Biochemist: The site on O-acetyl-ADP-ribose deacetylase is mostly loops, mixing exposed glycine backbone with polar and greasy side chains. How does a 90-residue minibinder complement such an uneven surface?

The target sequence is MNSILVEKKFQSGQSLQIAQGDIAAEEVDAIVNAANEYLAHGGGVAWAISNRGGPKIQEESDAWVREHGPVSHAHPAWTSGGLLPAKFVIHAVGPVWGDGGEDKKLSDAVTGSLRVADELKCETVSMPAISTGIFGFPRERAAGIIFKAVAAYFKKNANSGLKQVRVVLFDQATVDAFLNEWRK

The starting binder is MPKHLQYFMKFISKVIKLAKEKGATLKVGNRGWNFESENFTLRVFLLLKYVQVFYKDKDGKEWSALLPKLKYATEEDFEKLFEKIKELLN

Predicted structure:
């Protein structure tokens, strides 16, 4: 079971939480995958999700890319959860640090993920620290952008059915960075 | 063919040869080269702006890399990446 570290509620009633643990174990309506644009789930969070969710995750991912082409930052793909506790996986593609426009691209990936969760009629969604692994986005900067994007989403989308957004972090360095940004 | 893709094609040909020598089988799909043996997995992905490499051996040792700015990648960039893979597979 993942450990909830901090929580706050927005004026509109939704909660934002930080947890430490394994996102693939989350019992929520949707989890967000930190994907690449071809949904080739080869390592990190993407492999953890694909491996535990079974072959259906990669099979549906391949079909999505075949039909729609590579995934853009602003328009995540989605698949079923396969064998995961989550009903859906939302495959978001964050920026690679150094490519330019990284702050906006990360914000777009977070916003797009929440929009897809709403379109899927989700009430609960969990996401990782998108782009902070192999993509190299500085952890504390990413935390600020993620928190701001979630807050802005609920401010702009009064009819959202989402009730809870949880950021699930694996390693202690990322937890520390997100908690530091949270306290500001 | 753009130079950076010529460099990648040379690189992946060398990786294929090396991995087969080390007993791996290859499955190609979804812009990826997936090498598997009883001793390791190695996955190489050619993406829009970069190359990703993921390695894991049977002892749990993992390594990954991202070669950024693919359009501007040099032959030396790919040679360095190959030498690291060679080191891992030894």
């Amino acid at each position: 079971m993942n450990s909830i570290l901090v929580e706050k509620k927005f004026q509109s009633g939704q909660s934002l939480q930080i947890a430490q643990g394994d996102i693939a174990a989350e019992e929520v309506d949707a989890i967000v995958n930190a994907a690449n644009e071809y949904l080739a789930h080869g390592g990190g969070v993407a492999w953890a999700i694909s491996n535990r969710g079974g072959p259906k995750i990669q099979e549906e991912s391949d079909a999505w890319v075949r039909e729609h082409g590579p995934v853009s930052h602003a328009h995540p793909a989605w698949t079923s959860g396969g064998l995961l506790p989550a009903k859906f996986v939302i495959h978001a593609v964050g920026p690679v640090w150094g490519d330019g426009g990284e702050d906006k691209k990360l914000s777009d990936a977070v916003t797009g993920s929440l929009r897809v969760a709403d379109e899927l009629k989700c009430e609960t969604v969990s996401m990782p620290a998108i782009s902070t692994g192999i993509f190299g986005f500085p952890r504390e900067r990413a935390a600020g952008i993620i928190f701001k994007a979630v807050a802005a989403y609920f401010k702009k989308n009064a009819n959202s059915g989402l009730k809870q957004v949880r950021v699930v972090l694996f390693d202690q360095a990322t937890v520390d960075a997100f908690l530091n940004e949270w306290r500001k | 063919m753009p130079k950076h893709l010529q460099y990648f094609m040379k690189f992946i040909s060398k990786v294929i040869k090396l991995a087969k020598e080390k007993g791996a089988t290859l499955k190609v799909g979804n812009r990826g080269w997936n090498f598997e043996s009883e001793n390791f997995t190695l996955r190489v992905f050619l993406l829009l702006k970069y190359v990703q490499v993921f390695y894991k051996d049977k002892d749990g040792k993992e390594w990954s890399a991202l070669l950024p700015k693919l359009k501007y990648a040099t032959e030396e960039d790919f040679e360095k990446l190959f030498e690291k893979i060679k080191e891992l597979l030894n």

Structural biologist: Every structure and outcome here is computed, and none rests on experiment. The binder presents a sheet to those loops. Each step edits the binder and is compared with the baseline, the best design so far.

Biochemist: The first step is R43F, in strand 3, where the arginine lies against target G42 and W47. What happens?

Structural biologist: It is favored by the calculation and enters the baseline. Phenylalanine keeps both partners, while binder R31 gains a hydrogen bond to target Y38 and binder F45 reaches target H41. A flat, uncharged ring probably suits the glycine backbone and tryptophan better.

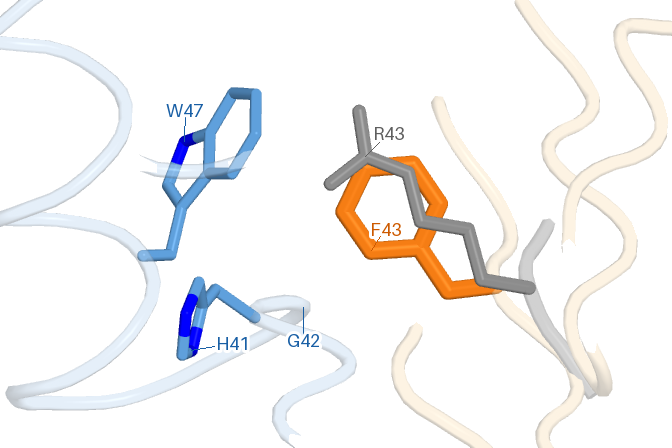
R43F is shown with the old side chain gray, the new one orange, and target H41, G42 and W47 blue. These views use one predicted model apiece and draw its polar contacts as dashes; only those that persist from model to model count as bonds in the text.

Biochemist: What about G32A? That strand 2 glycine has no lasting contact with the target.

Structural biologist: It is predicted to strengthen binding greatly, and is kept. Alanine only grazes target A40, which hardly explains the gain. Replacing a flexible glycine may steady the strand.

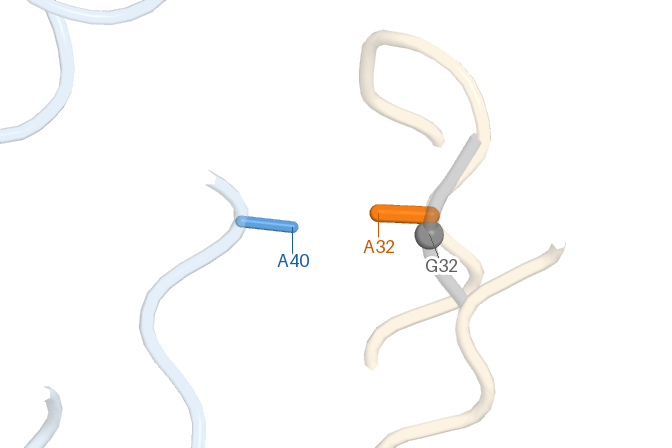
G32A is shown beside target A40.

Biochemist: Binder L66, in strand 5, nestles against target V96, I134 and F135. How does L66F fare?

Structural biologist: The calculation disfavors it, so leucine stays. The ring misses target F135, and binder F54 loses target I134. The extra bulk seems to fit this hydrophobic patch poorly.

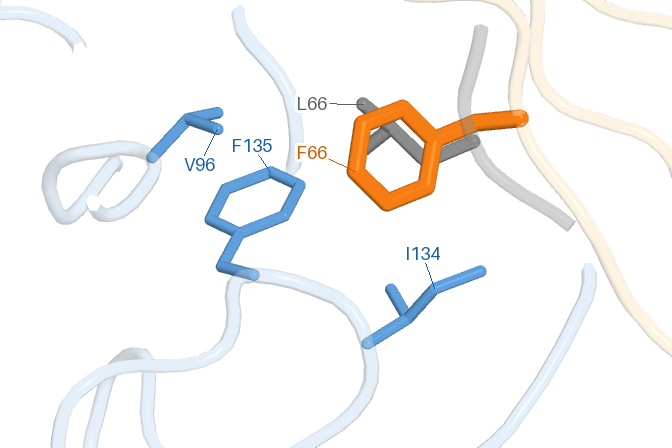
L66F is shown with target V96, I134 and F135.

Biochemist: And R31I, in a loop where the arginine rests on target Y38?

Structural biologist: That is computed to be unfavorable. Isoleucine still meets Y38, and binder Y50 gains a hydrogen bond to target E37 and contact with target F135. Perhaps arginine's flat, charged tip is the better partner for a tyrosine ring.

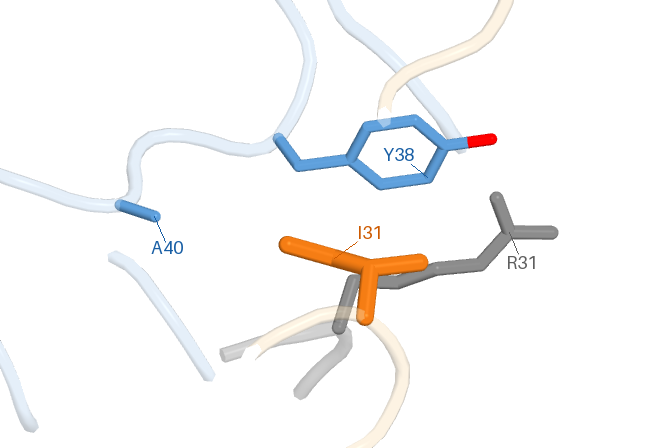
R31I is shown near target Y38 and A40.

Biochemist: How about R31N, replacing that same arginine on target Y38 with a small polar residue?

Structural biologist: It is strongly disfavored by the calculation. Asparagine also touches Y38, with the same gains at binder Y50, so the contacts alone don't explain the drop. Arginine's reach or charge may matter.

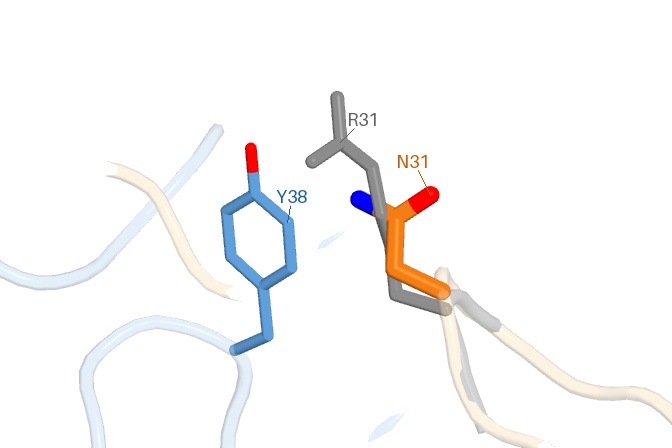
R31N is shown beside target Y38.

Biochemist: Next is F45D/A65L. Binder F45 covers target A40, H41 and G42 from strand 3, and binder A65 brushes target I134 from strand 5.

Structural biologist: The pair is predicted to weaken binding greatly and is dropped. Aspartate only skims target N36 and A40, leucine still just brushes I134, and binder L48 stops leaning on target E37. Trading a broad ring for a charge is a plausible cause, but the two edits aren't separated.

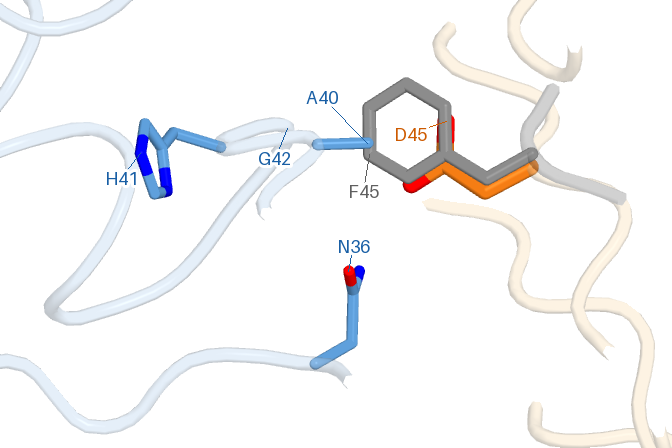
F45D is shown with target N36, A40, H41 and G42.

Biochemist: What if that ring over target A40, H41 and G42 becomes histidine, F45H?

Structural biologist: The result is computed to be unfavorable. Histidine touches A40 and hydrogen-bonds to its backbone, but gives up H41 and G42. The polar bond apparently doesn't repay the lost packing.

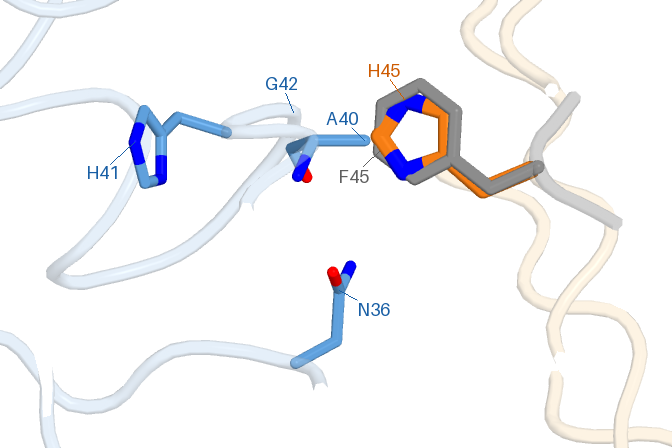
F45H is shown with target N36, A40, H41 and G42.

Biochemist: And F43T, where the baseline's ring meets target G42 and W47?

Structural biologist: The calculation heavily disfavors it. Threonine falls out of contact, and binder F45 loses target H41, although binder Y50 picks up target E37 and F135. Threonine is probably too short for a gap that arginine and phenylalanine both span.

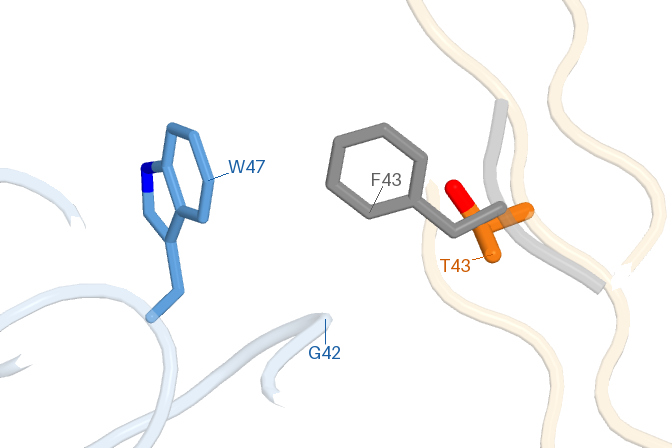
F43T is shown with target G42 and W47.

Biochemist: Back at the leucine against target V96, I134 and F135, what does L66V do?

Structural biologist: It is predicted to weaken binding. Valine loses V96, even as binder Y50 again gains target E37 and F135. With larger and smaller side chains each missing part of the patch, shape seems to count alongside hydrophobicity.

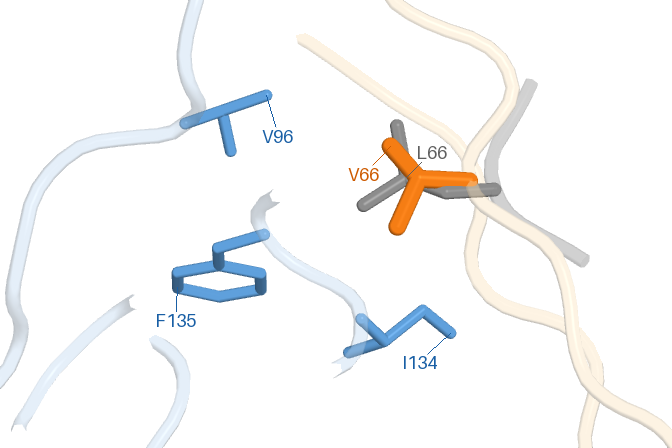
L66V is shown with target V96, I134 and F135.

Biochemist: R31M swaps the arginine on target Y38 for a long, uncharged chain. How does that compare?

Structural biologist: It is computed to be very unfavorable, so arginine remains. Methionine doesn't settle on the target, though the same binder Y50 contacts appear. Length alone seems insufficient, which points to arginine's guanidinium group as the useful part.

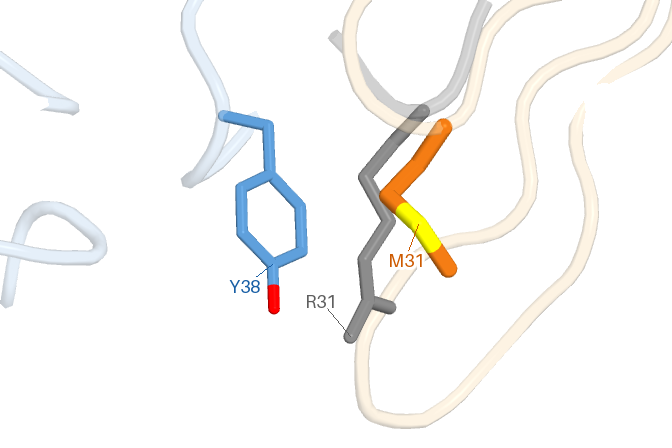
R31M is shown beside target Y38.

Biochemist: K56R changes a strand 4 lysine that has no regular partner on the target. What follows?

Structural biologist: It is computed to be favorable and joins the baseline. Arginine lies against target W47. The charge is unchanged, so its longer reach and flat tip might help, though simply removing lysine could also matter.

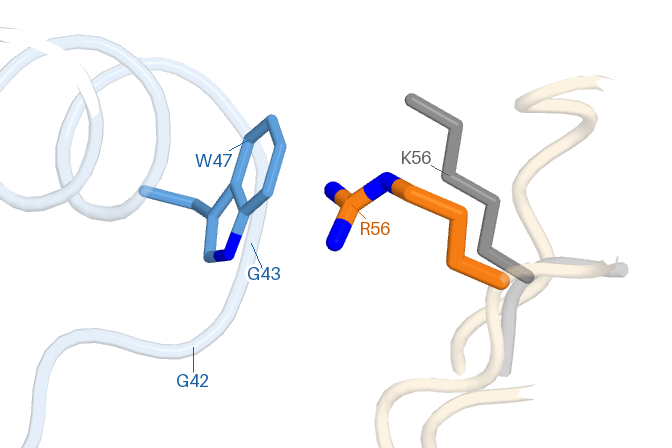
K56R is shown with target G42, G43 and W47.

Biochemist: And N34Y/L47G? Binder N34, in strand 2, makes no consistent contact, while binder L47, in strand 3, leans on target N36 and Y38.

Structural biologist: The calculation strongly favors the pair, and both are carried forward. Tyrosine hydrogen-bonds to target Q58 and the backbone of target H41, while glycine just grazes target E37. Binder F45 shifts from target H41 and G42 toward N36 and E37, and binder F43 gains target A40. Tyrosine may add an anchor while glycine makes room for the rings, but neither edit can take the credit alone.

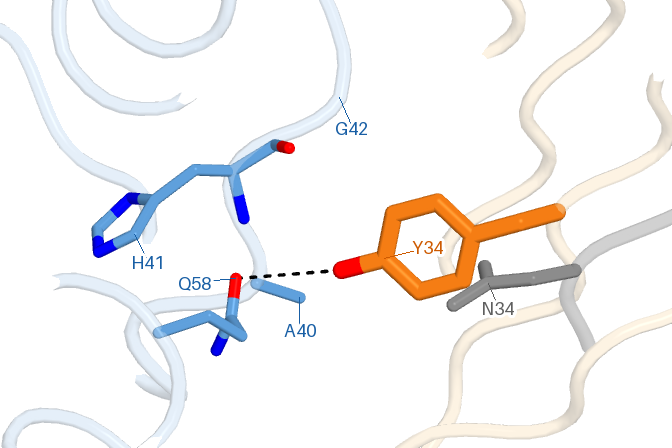
N34Y is shown with target A40, H41, G42 and Q58.

Biochemist: What does K69H do, in a loop where the lysine skims target G98?

Structural biologist: Predicted binding is essentially unchanged, and the baseline keeps lysine. Histidine only brushes target G98 and D99, so this position probably contributes little.

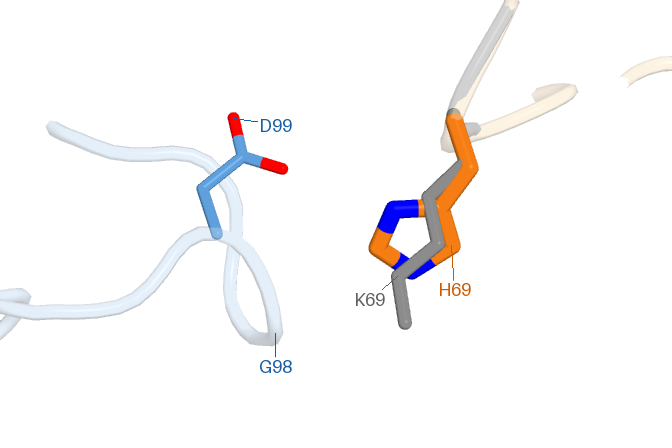
K69H is shown near target G98 and D99.

Biochemist: How about R56T, at the arginine lying against target W47?

Structural biologist: It is computed to be about neutral, and arginine stays. Threonine finds no lasting partner, and binder E62 loses its hydrogen bond to the backbone of target G44, while binder F54 gains contact with that glycine. These changes may offset each other; either way, the W47 contact looks dispensable in this baseline.

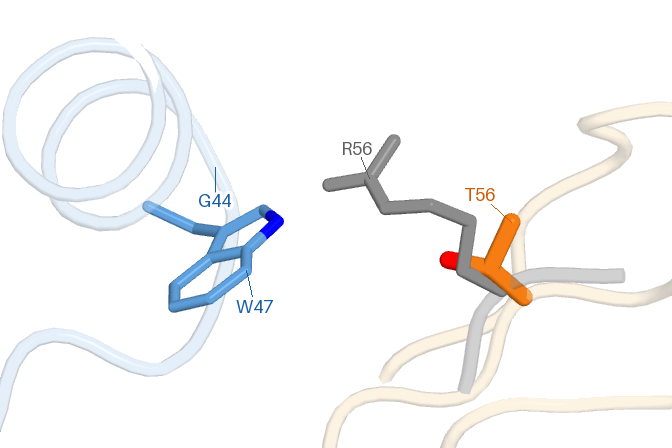
R56T is shown with target G44 and W47.

Biochemist: Next is A32I/L66H. Binder A32 grazes target A40, and binder L66 sits against target V96, I134 and F135.

Structural biologist: Together they are predicted to weaken binding sharply, and neither is kept. Isoleucine presses on A40. Histidine holds V96 and hydrogen-bonds to the backbone of target W97, but leaves I134 and F135. Binder N30 gains target Y38, while hydrogen bonds from binder Y34 to target Q58 and binder Q52 to target N36 disappear. A polar ring in the greasy patch, crowding at position 32, or both could be responsible.

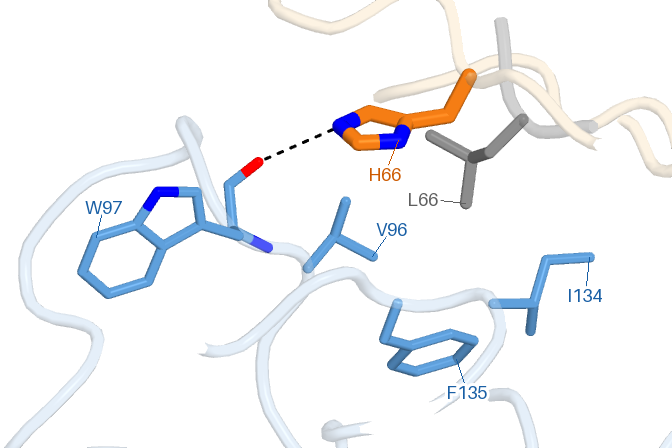
L66H is shown with target V96, W97, I134 and F135.

Biochemist: And Y34W, where the tyrosine hydrogen-bonds to target Q58 and the backbone of target H41?

Structural biologist: The calculation has no real preference, so tyrosine remains. Tryptophan trades those bonds for packing against target A40 and Q58, and binder N30 meets target Y38. The added packing may compensate.

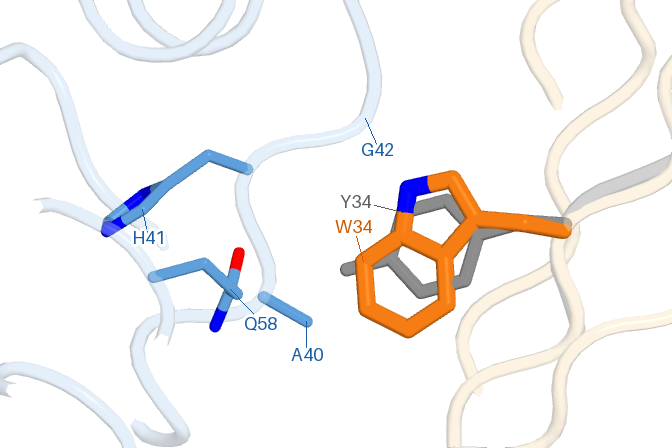
Y34W is shown with target A40, H41, G42 and Q58.

Biochemist: Which design comes out best overall?

Structural biologist: The one carrying G32A/N34Y/R43F/L47G/K56R. The calculation favors it far above the start, and its interface is predicted with confidence.

Its sequence is MPKHLQYFMKFISKVIKLAKEKGATLKVGNRAWYFESENFTLFVFLGLKYVQVFYRDKDGKEWSALLPKLKYATEEDFEKLFEKIKELLN

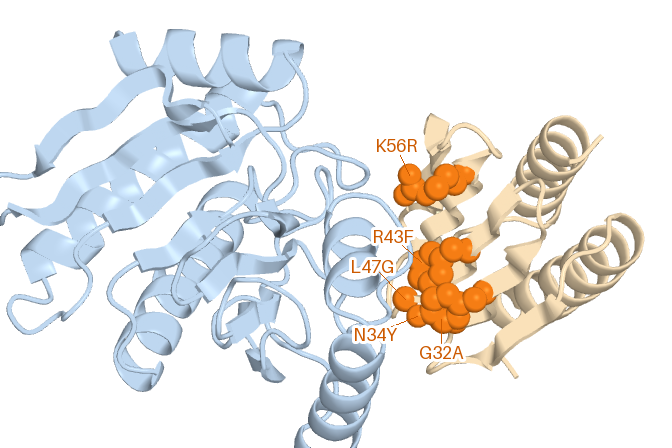
The final complex is shown with the target pale blue, the binder pale orange, and side chains that differ from the start as orange spheres.

Biochemist: So what does this target want from a binder?

Structural biologist: The predictions favor aromatic rings over the target loop from N36 to G43, supplied by binder F43, F45 and F54, and leucine at binder 66 against target V96, I134 and F135. They prefer arginine at binder 31 beside target Y38, and alanine over glycine at 32. Tyrosine or tryptophan serves at binder 34, though both were seen only alongside glycine at 47.

In the model, hydrogen bonds surround that packing: binder Y50 and the backbone of L48 to target E37, binder Q52 to target N36, and binder E62 to the backbone of target G44. None of these binder positions was varied. Binder 56 and 69 appear more tolerant.

The predictions argue against a short side chain at binder 43, a polar one at 45, replacing arginine at 31 with a neutral residue, and going larger or smaller than leucine at 66.